# Mutating a nanobody against a HIT domain protein

The target is a eukaryotic protein containing a HIT (histidine triad) domain. Its site combines a helical surface, a hydrophobic patch edged by lysine, and several polar loops.

Target sequence: MPVTWHAGDGTTRSRKRSEGRCCPRTVFVHAPIVVVLLAGGDSSRRLSLLQAQLQASPMADEEAAARAAAAHHAKQKAEAGELTIFDKIISKEIPSKIVYEDDDVLAFRDVSPQGPVHIILIPKDRDGLTQLSKAEDRHEKILGHLMVTAAKVARQEKLDKGFRLVVNDGPDGCQSVYHIHLHLIGGRQMKWPPG

Starting nanobody, the binder: EVQLVESGGGVVQPGRSLRLSCAASGFTSPYNLDHWVRQAPGKGLEWIGNIWVDGSTDYNPSLKSLVTISRDDSTNTLYLQMNSLRAEDTAIYYCAREVGISLPPGFQYWGKGTLVTVSS

All structures and binding outcomes here come from computation, and none has been measured. Numbering runs sequentially along each chain, and mutations are always in the binder.

## 1. P30M/I101M

Binder P30 in CDR1 rests on target P95, and I101 in CDR3 lies against target F86 and F108. What do two methionines do?

Prediction: Affinity is expected to stay about the same, so the starting design is kept. M30 still meets target P95, while M101 touches target I85 and F86 in a shifted pose, apparently trading one hydrophobic contact for another.

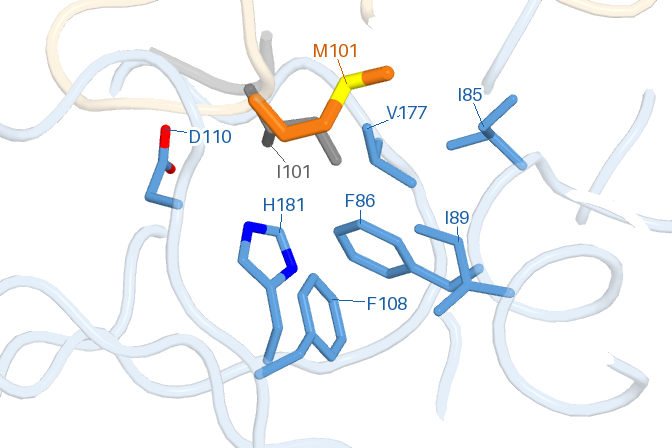
I101M near target I85, F86 and F108, with the old side chain gray, the new one orange and target residues blue. Dashes in these pictures mark polar contacts in a single prediction; the description keeps to bonds found in a majority of the models.

## 2. Y31S/N50R/D58R/Y109Q

Binder Y31 nestles among target I89, I94, P95, S96 and V111 and hydrogen-bonds to the P95 backbone. In CDR2, N50 grazes target A70, while D58 touches target H73 and forms a salt bridge with K77. Binder Y109 has no regular partner. How does this mutant fare?

Prediction: It is expected to reduce affinity and is dropped. No reliable pose emerges. Losing the tyrosine ring and placing arginine near a lysine are both plausible causes.

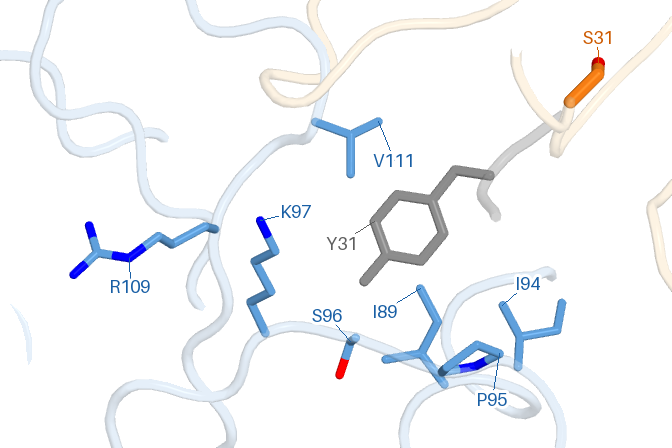
Y31S beside target I89, I94, P95 and V111.

## 3. S56D

Binder S56 in CDR2 makes no lasting contact. Does a negative charge here matter?

Prediction: Little change in affinity is expected, and the starting design stays. D56 forms a salt bridge with target K88, and the binder's V99 backbone bonds to target S112. However, the pose shifts and binder E98 loses its bridge to target R67, which may cancel the gains.

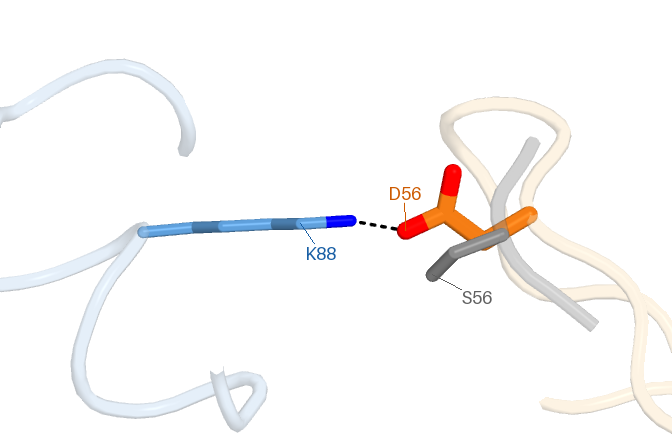
S56D beside target K88.

## 4. Y31N/V53T

Binder Y31 and V53 both touch target I94, with Y31 also covering the surrounding patch. What happens with small polar side chains at both positions?

Prediction: Reduced affinity is expected, so neither is kept. The pose is uncertain, but asparagine and threonine probably cover this hydrophobic surface less well.

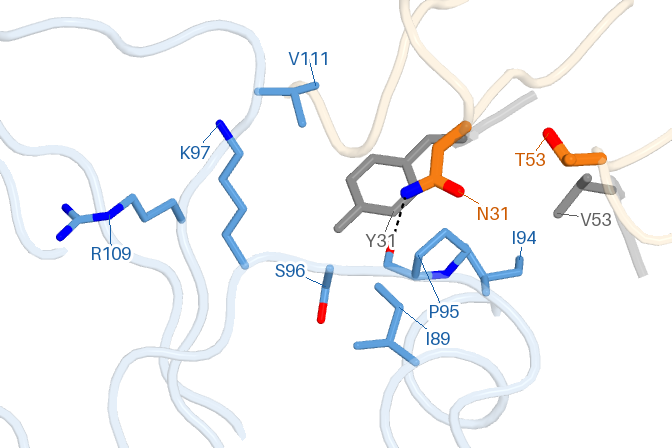
Y31N/V53T near target I89, I94, P95 and V111.

## 5. D54T/P104L

Binder D54 in CDR2 forms a salt bridge with target K88, and P104 in CDR3 brushes target C23. What follows from replacing both?

Prediction: The pair is expected to enhance affinity and becomes the best design so far. T54 only skims target K88, as L104 does target R21 and R67. The pose shifts, separating binder V53 from target I94 and binder F107 from target E63. These contacts do not explain the gain, though removing proline may let CDR3 settle differently.

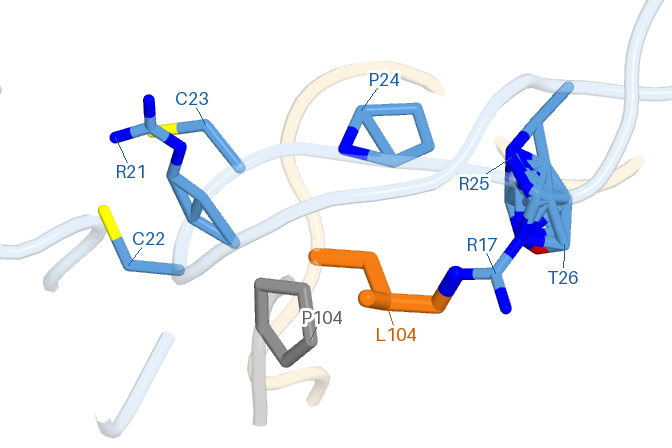
P104L near target R21, C22, C23 and P24.

## 6. N50L/S102Y/P105W/F107Q

Binder N50 lightly contacts target A70, as S102 does target R67 and S176. Binder P105 sits against target C22, C23 and P24, and F107 against target A66 and R67. How does the site receive these replacements?

Prediction: They are expected to reduce affinity sharply and are discarded. The binder cannot be placed with confidence. Two new aromatic rings may crowd CDR3, while glutamine may lose the packing of F107.

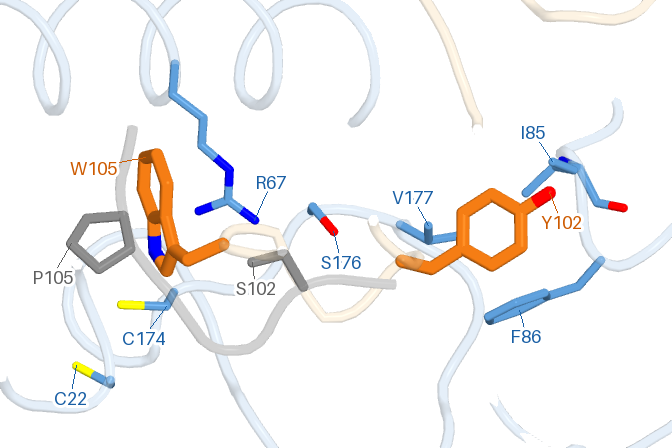
S102Y/P105W near target C22, R67 and S176.

## 7. P30F

Binder P30 now just reaches target I94 and P95. What does an aromatic ring change?

Prediction: Expected affinity is about level, so proline stays. F30 lies more fully against both residues, suggesting that extra contact here counts for little.

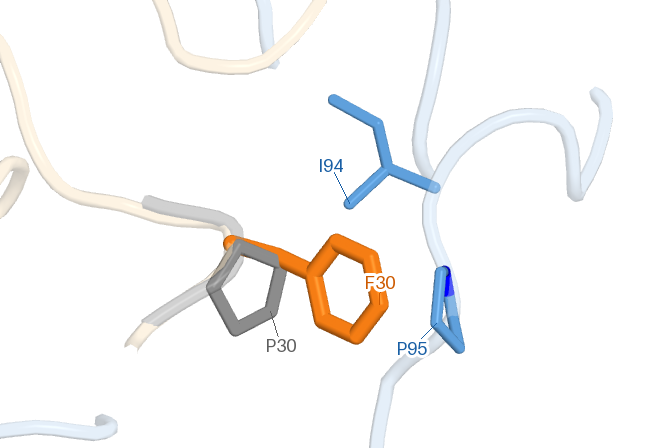
P30F beside target I94 and P95.

## 8. Y59F/L103R/G106S/F107G

The backbones of binder Y59 and G106 hydrogen-bond to target H73 and R67, respectively. Binder L103 meets target Q114 and H183, and F107 meets target A66 and R67. What is the combined effect?

Prediction: A large reduction in affinity is expected, and the mutant is set aside. With no dependable pose, the cause is open. Charging position 103 and stripping the ring from 107 could each disrupt packing.

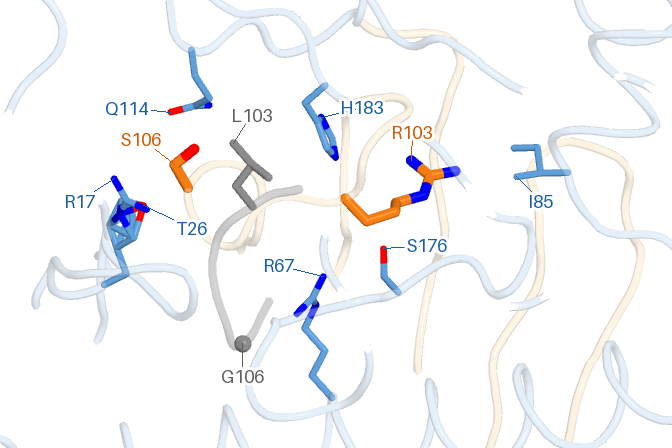
L103R/G106S near target R67, Q114 and H183.

## 9. L103S/F107A/Q108E/Y109S

Binder L103 leans on target Q114 and H183, and F107 on target A66 and R67. Binder Q108 and Y109 lack consistent partners. How do smaller side chains and an added acid compare?

Prediction: This set is expected to reduce affinity and is not kept. S103 hydrogen-bonds to target H183, E108 forms salt bridges with target R25 and R67, and binder V37 reaches target A66. A107 loses steady contact, so the new polar bonds may not repay the lost hydrophobic bulk.

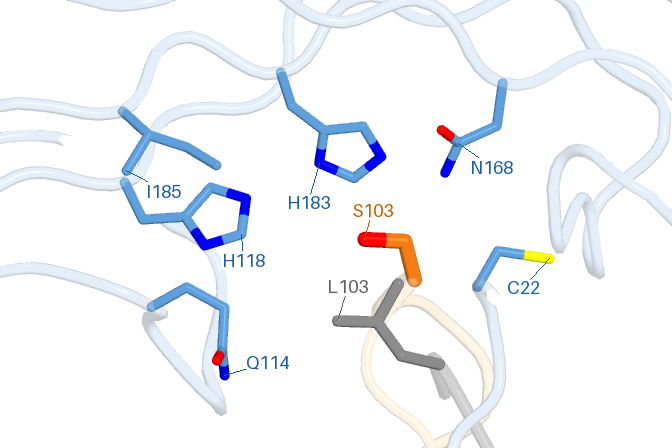
L103S near target Q114, H118 and H183.

## 10. P105G

The ring of binder P105 lies along target C22, C23 and P24. What does glycine do in its place?

Prediction: Glycine is expected to reduce affinity, so proline remains. In a shifted pose, G105 merely grazes target S176, and binder E98 loses its bridge to target R67. Proline probably supplies both contact surface and loop stiffness.

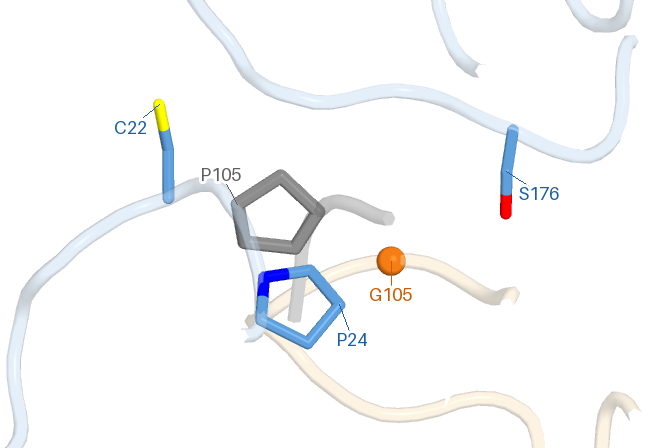
P105G near target C22, P24 and S176.

## 11. L103I/L104F/P105I/G106V

Binder L103 contacts target Q114 and H183, L104 brushes target R21 and R67, and P105 covers target C22 to P24. The binder's G106 backbone bonds to target R67. How does a different hydrophobic stretch perform?

Prediction: Expected affinity falls, and the D54T/P104L design stands. The pose is unresolved. Isoleucine and valine branch close to the backbone and may not permit the same turn.

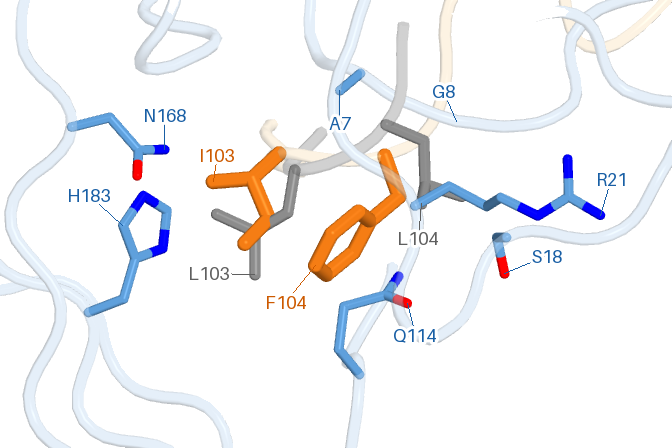
L103I/L104F near target R21, Q114 and H183.

## 12. V99S

Binder V99 in CDR3 makes glancing contact with target S112. What comes of a smaller, polar residue?

Prediction: Serine is expected to enhance affinity and joins D54T/P104L in the best design so far. The pose shifts, yet S99 only brushes target V111 and S112. Direct contact explains little, so the benefit may lie in how CDR3 sits.

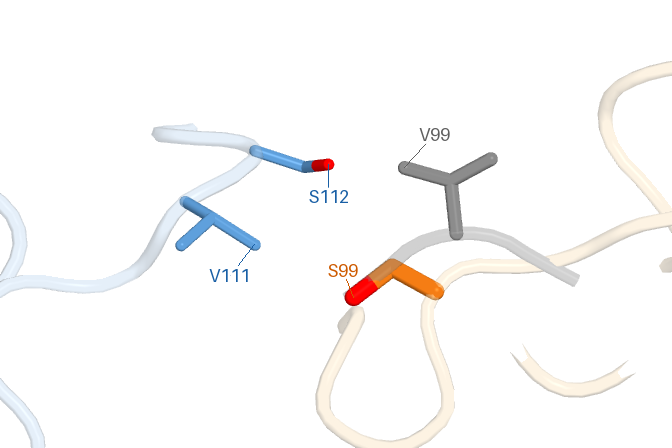
V99S beside target V111 and S112.

## 13. S56I/G100V/L104I/F107I

Binder S56 has no stable partner, and the G100 backbone bonds to target S176. Binder L104 now touches target Q114, and F107 touches target E63, A66 and R67. Their backbones bond to target R67 and E63, respectively. What do branched replacements do?

Prediction: They are expected to reduce affinity greatly and are dropped. No trustworthy pose is found. Valine may not fit where glycine approaches the target, and isoleucine may be a poor substitute for a flat ring.

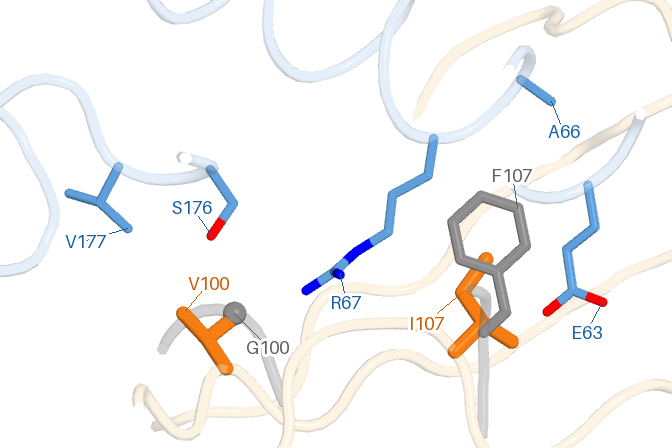
G100V/F107I near target E63, A66, R67 and S176.

## 14. W52D/L103F

Binder W52 in CDR2 rests on target I85, and L103 on target Q114, H118 and H183. What if one loop loses an aromatic residue and another gains one?

Prediction: Affinity is expected to be much the same, and the pair is not adopted. In a shifted pose, D52 forms a salt bridge with target K88, and F103 meets target Q114, H118 and I185. CDR2 adds contacts with target K88, E93 and I94, perhaps offset by CDR3 losses at target R67 and P24.

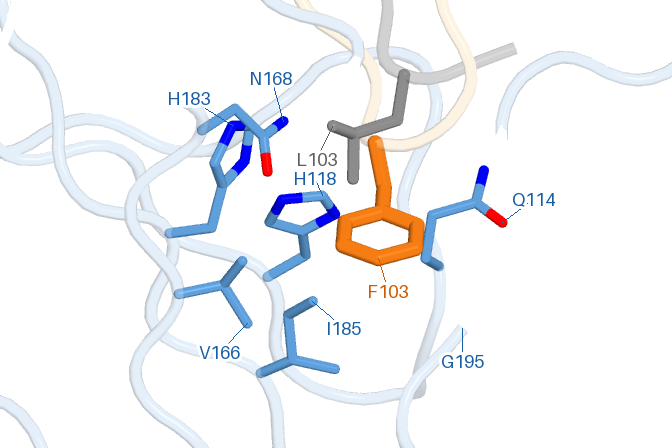
L103F near target Q114, H118 and I185.

## 15. W52D/V53P/S56D/L103F

Binder W52 again starts on target I85, and L103 on target Q114, H118 and H183. Binder V53 and S56 have no persistent contacts. What happens when all four change?

Prediction: Together they are expected to enhance affinity, giving a new best design so far. D52 and D56 both form salt bridges with target K88, and P53 fits against target I85 and I94. The pose shifts, placing F103 among target F86, F108, I120 and V177, with a backbone bond to target S176. Binder Y31 loses its bond to target P95, and E98 its bridge to target R67.

W52D/L103F changes little by itself, as does S56D in the starting design. The mutations may therefore cooperate, with a reshaped CDR2 helping F103 reach the hydrophobic pocket. V53P is never tested alone.

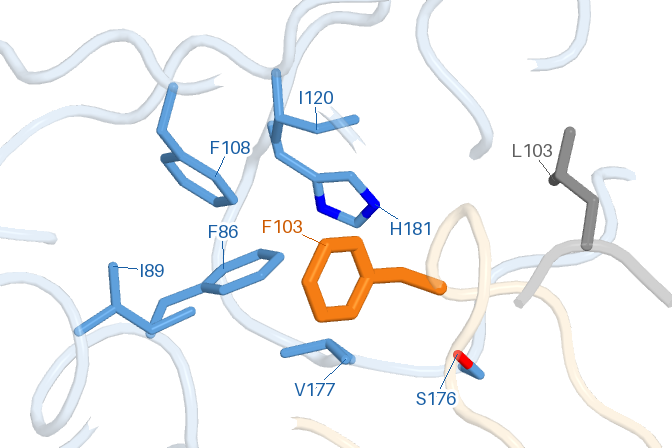
L103F near target F86, F108, I120 and V177.

## 16. P105A/F107P

Binder P105 now lies against target C174 and S176, and F107 against target A66 and R67. What does moving the proline along CDR3 do?

Prediction: The move is expected to reduce affinity severely and is not retained. Both new residues make backbone bonds to target R67, which P107 also touches. However, the pose shifts: binder Y31 leaves target I85 and I89 for P95, and binder P30 leaves target V111. Altering CDR3 seems to disturb CDR1 too.

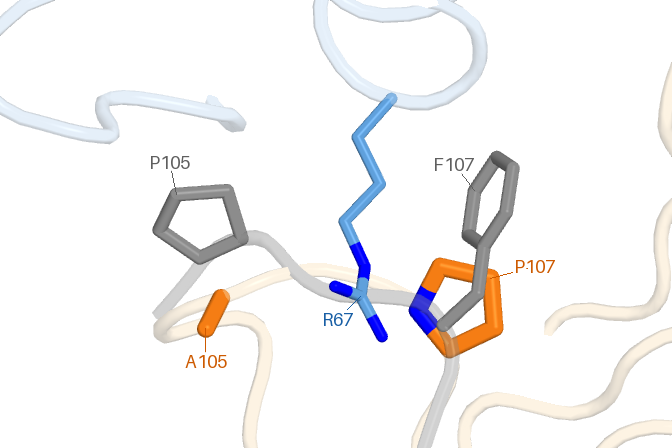
P105A/F107P beside target R67.

## 17. H35G/D56I/S102A/Y109F

Binder H35 skims target A70, D56 pairs with target K88, and S102 hydrogen-bonds to target D110 and Q114. Binder Y109 has no settled contact. How do less polar residues fare?

Prediction: A steep reduction in affinity is expected, so none is kept. The pose is unreliable. Losing the D56 charge and S102 hydroxyl may contribute, and glycine at 35 may loosen the nanobody itself.

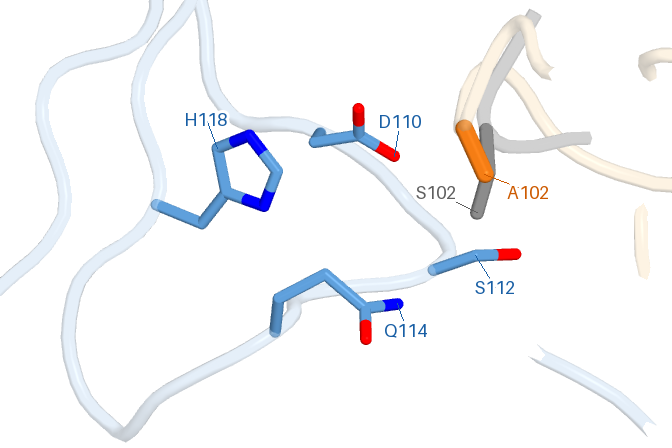
S102A near target D110, S112 and Q114.

## The resulting design

The best design overall is mutant 15, which carries W52D/V53P/D54T/S56D/V99S/L103F/P104L. Its interface is confidently modelled, and these mutations are expected to enhance affinity greatly over the start.

Final sequence: EVQLVESGGGVVQPGRSLRLSCAASGFTSPYNLDHWVRQAPGKGLEWIGNIDPTGDTDYNPSLKSLVTISRDDSTNTLYLQMNSLRAEDTAIYYCARESGISFLPGFQYWGKGTLVTVSS

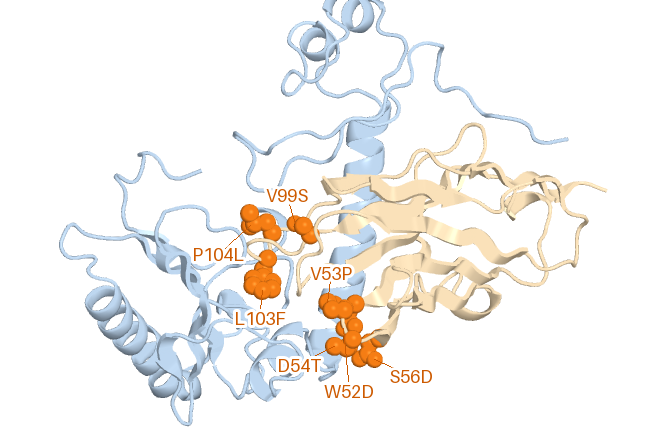
The final complex, with the target pale blue, the binder pale orange and side chains that differ from the start as orange spheres.

## What this target wants from a binder

The predictions favor hydrophobic rings on the target's nonpolar surfaces: binder Y31 and P53 around target I85 and I94, and binder F103 among target F86, F108, I120 and V177. Around target K88 they favor the binder's acidic D52 and D56 with a neutral, hydrogen-bonding T54, although these choices succeed only in combinations.

In CDR3, the favored pattern is a small serine at 99, a hydrogen-bonding serine at 102, leucine at 104, proline at 105, and an aromatic F107 against target A66 and R67. Single mutations directly support only S99 and P105. Binder framework residues L45, W47 and W110, never varied, cover the target's helical surface, while binder D58 pairs with target K77.

The predictions disfavor small polar replacements for Y31 and any tested replacement of P105 or F107, though most of that evidence comes from combined mutations. They also caution against trading away packing for new salt bridges or hydrogen bonds, which do not by themselves ensure higher predicted affinity.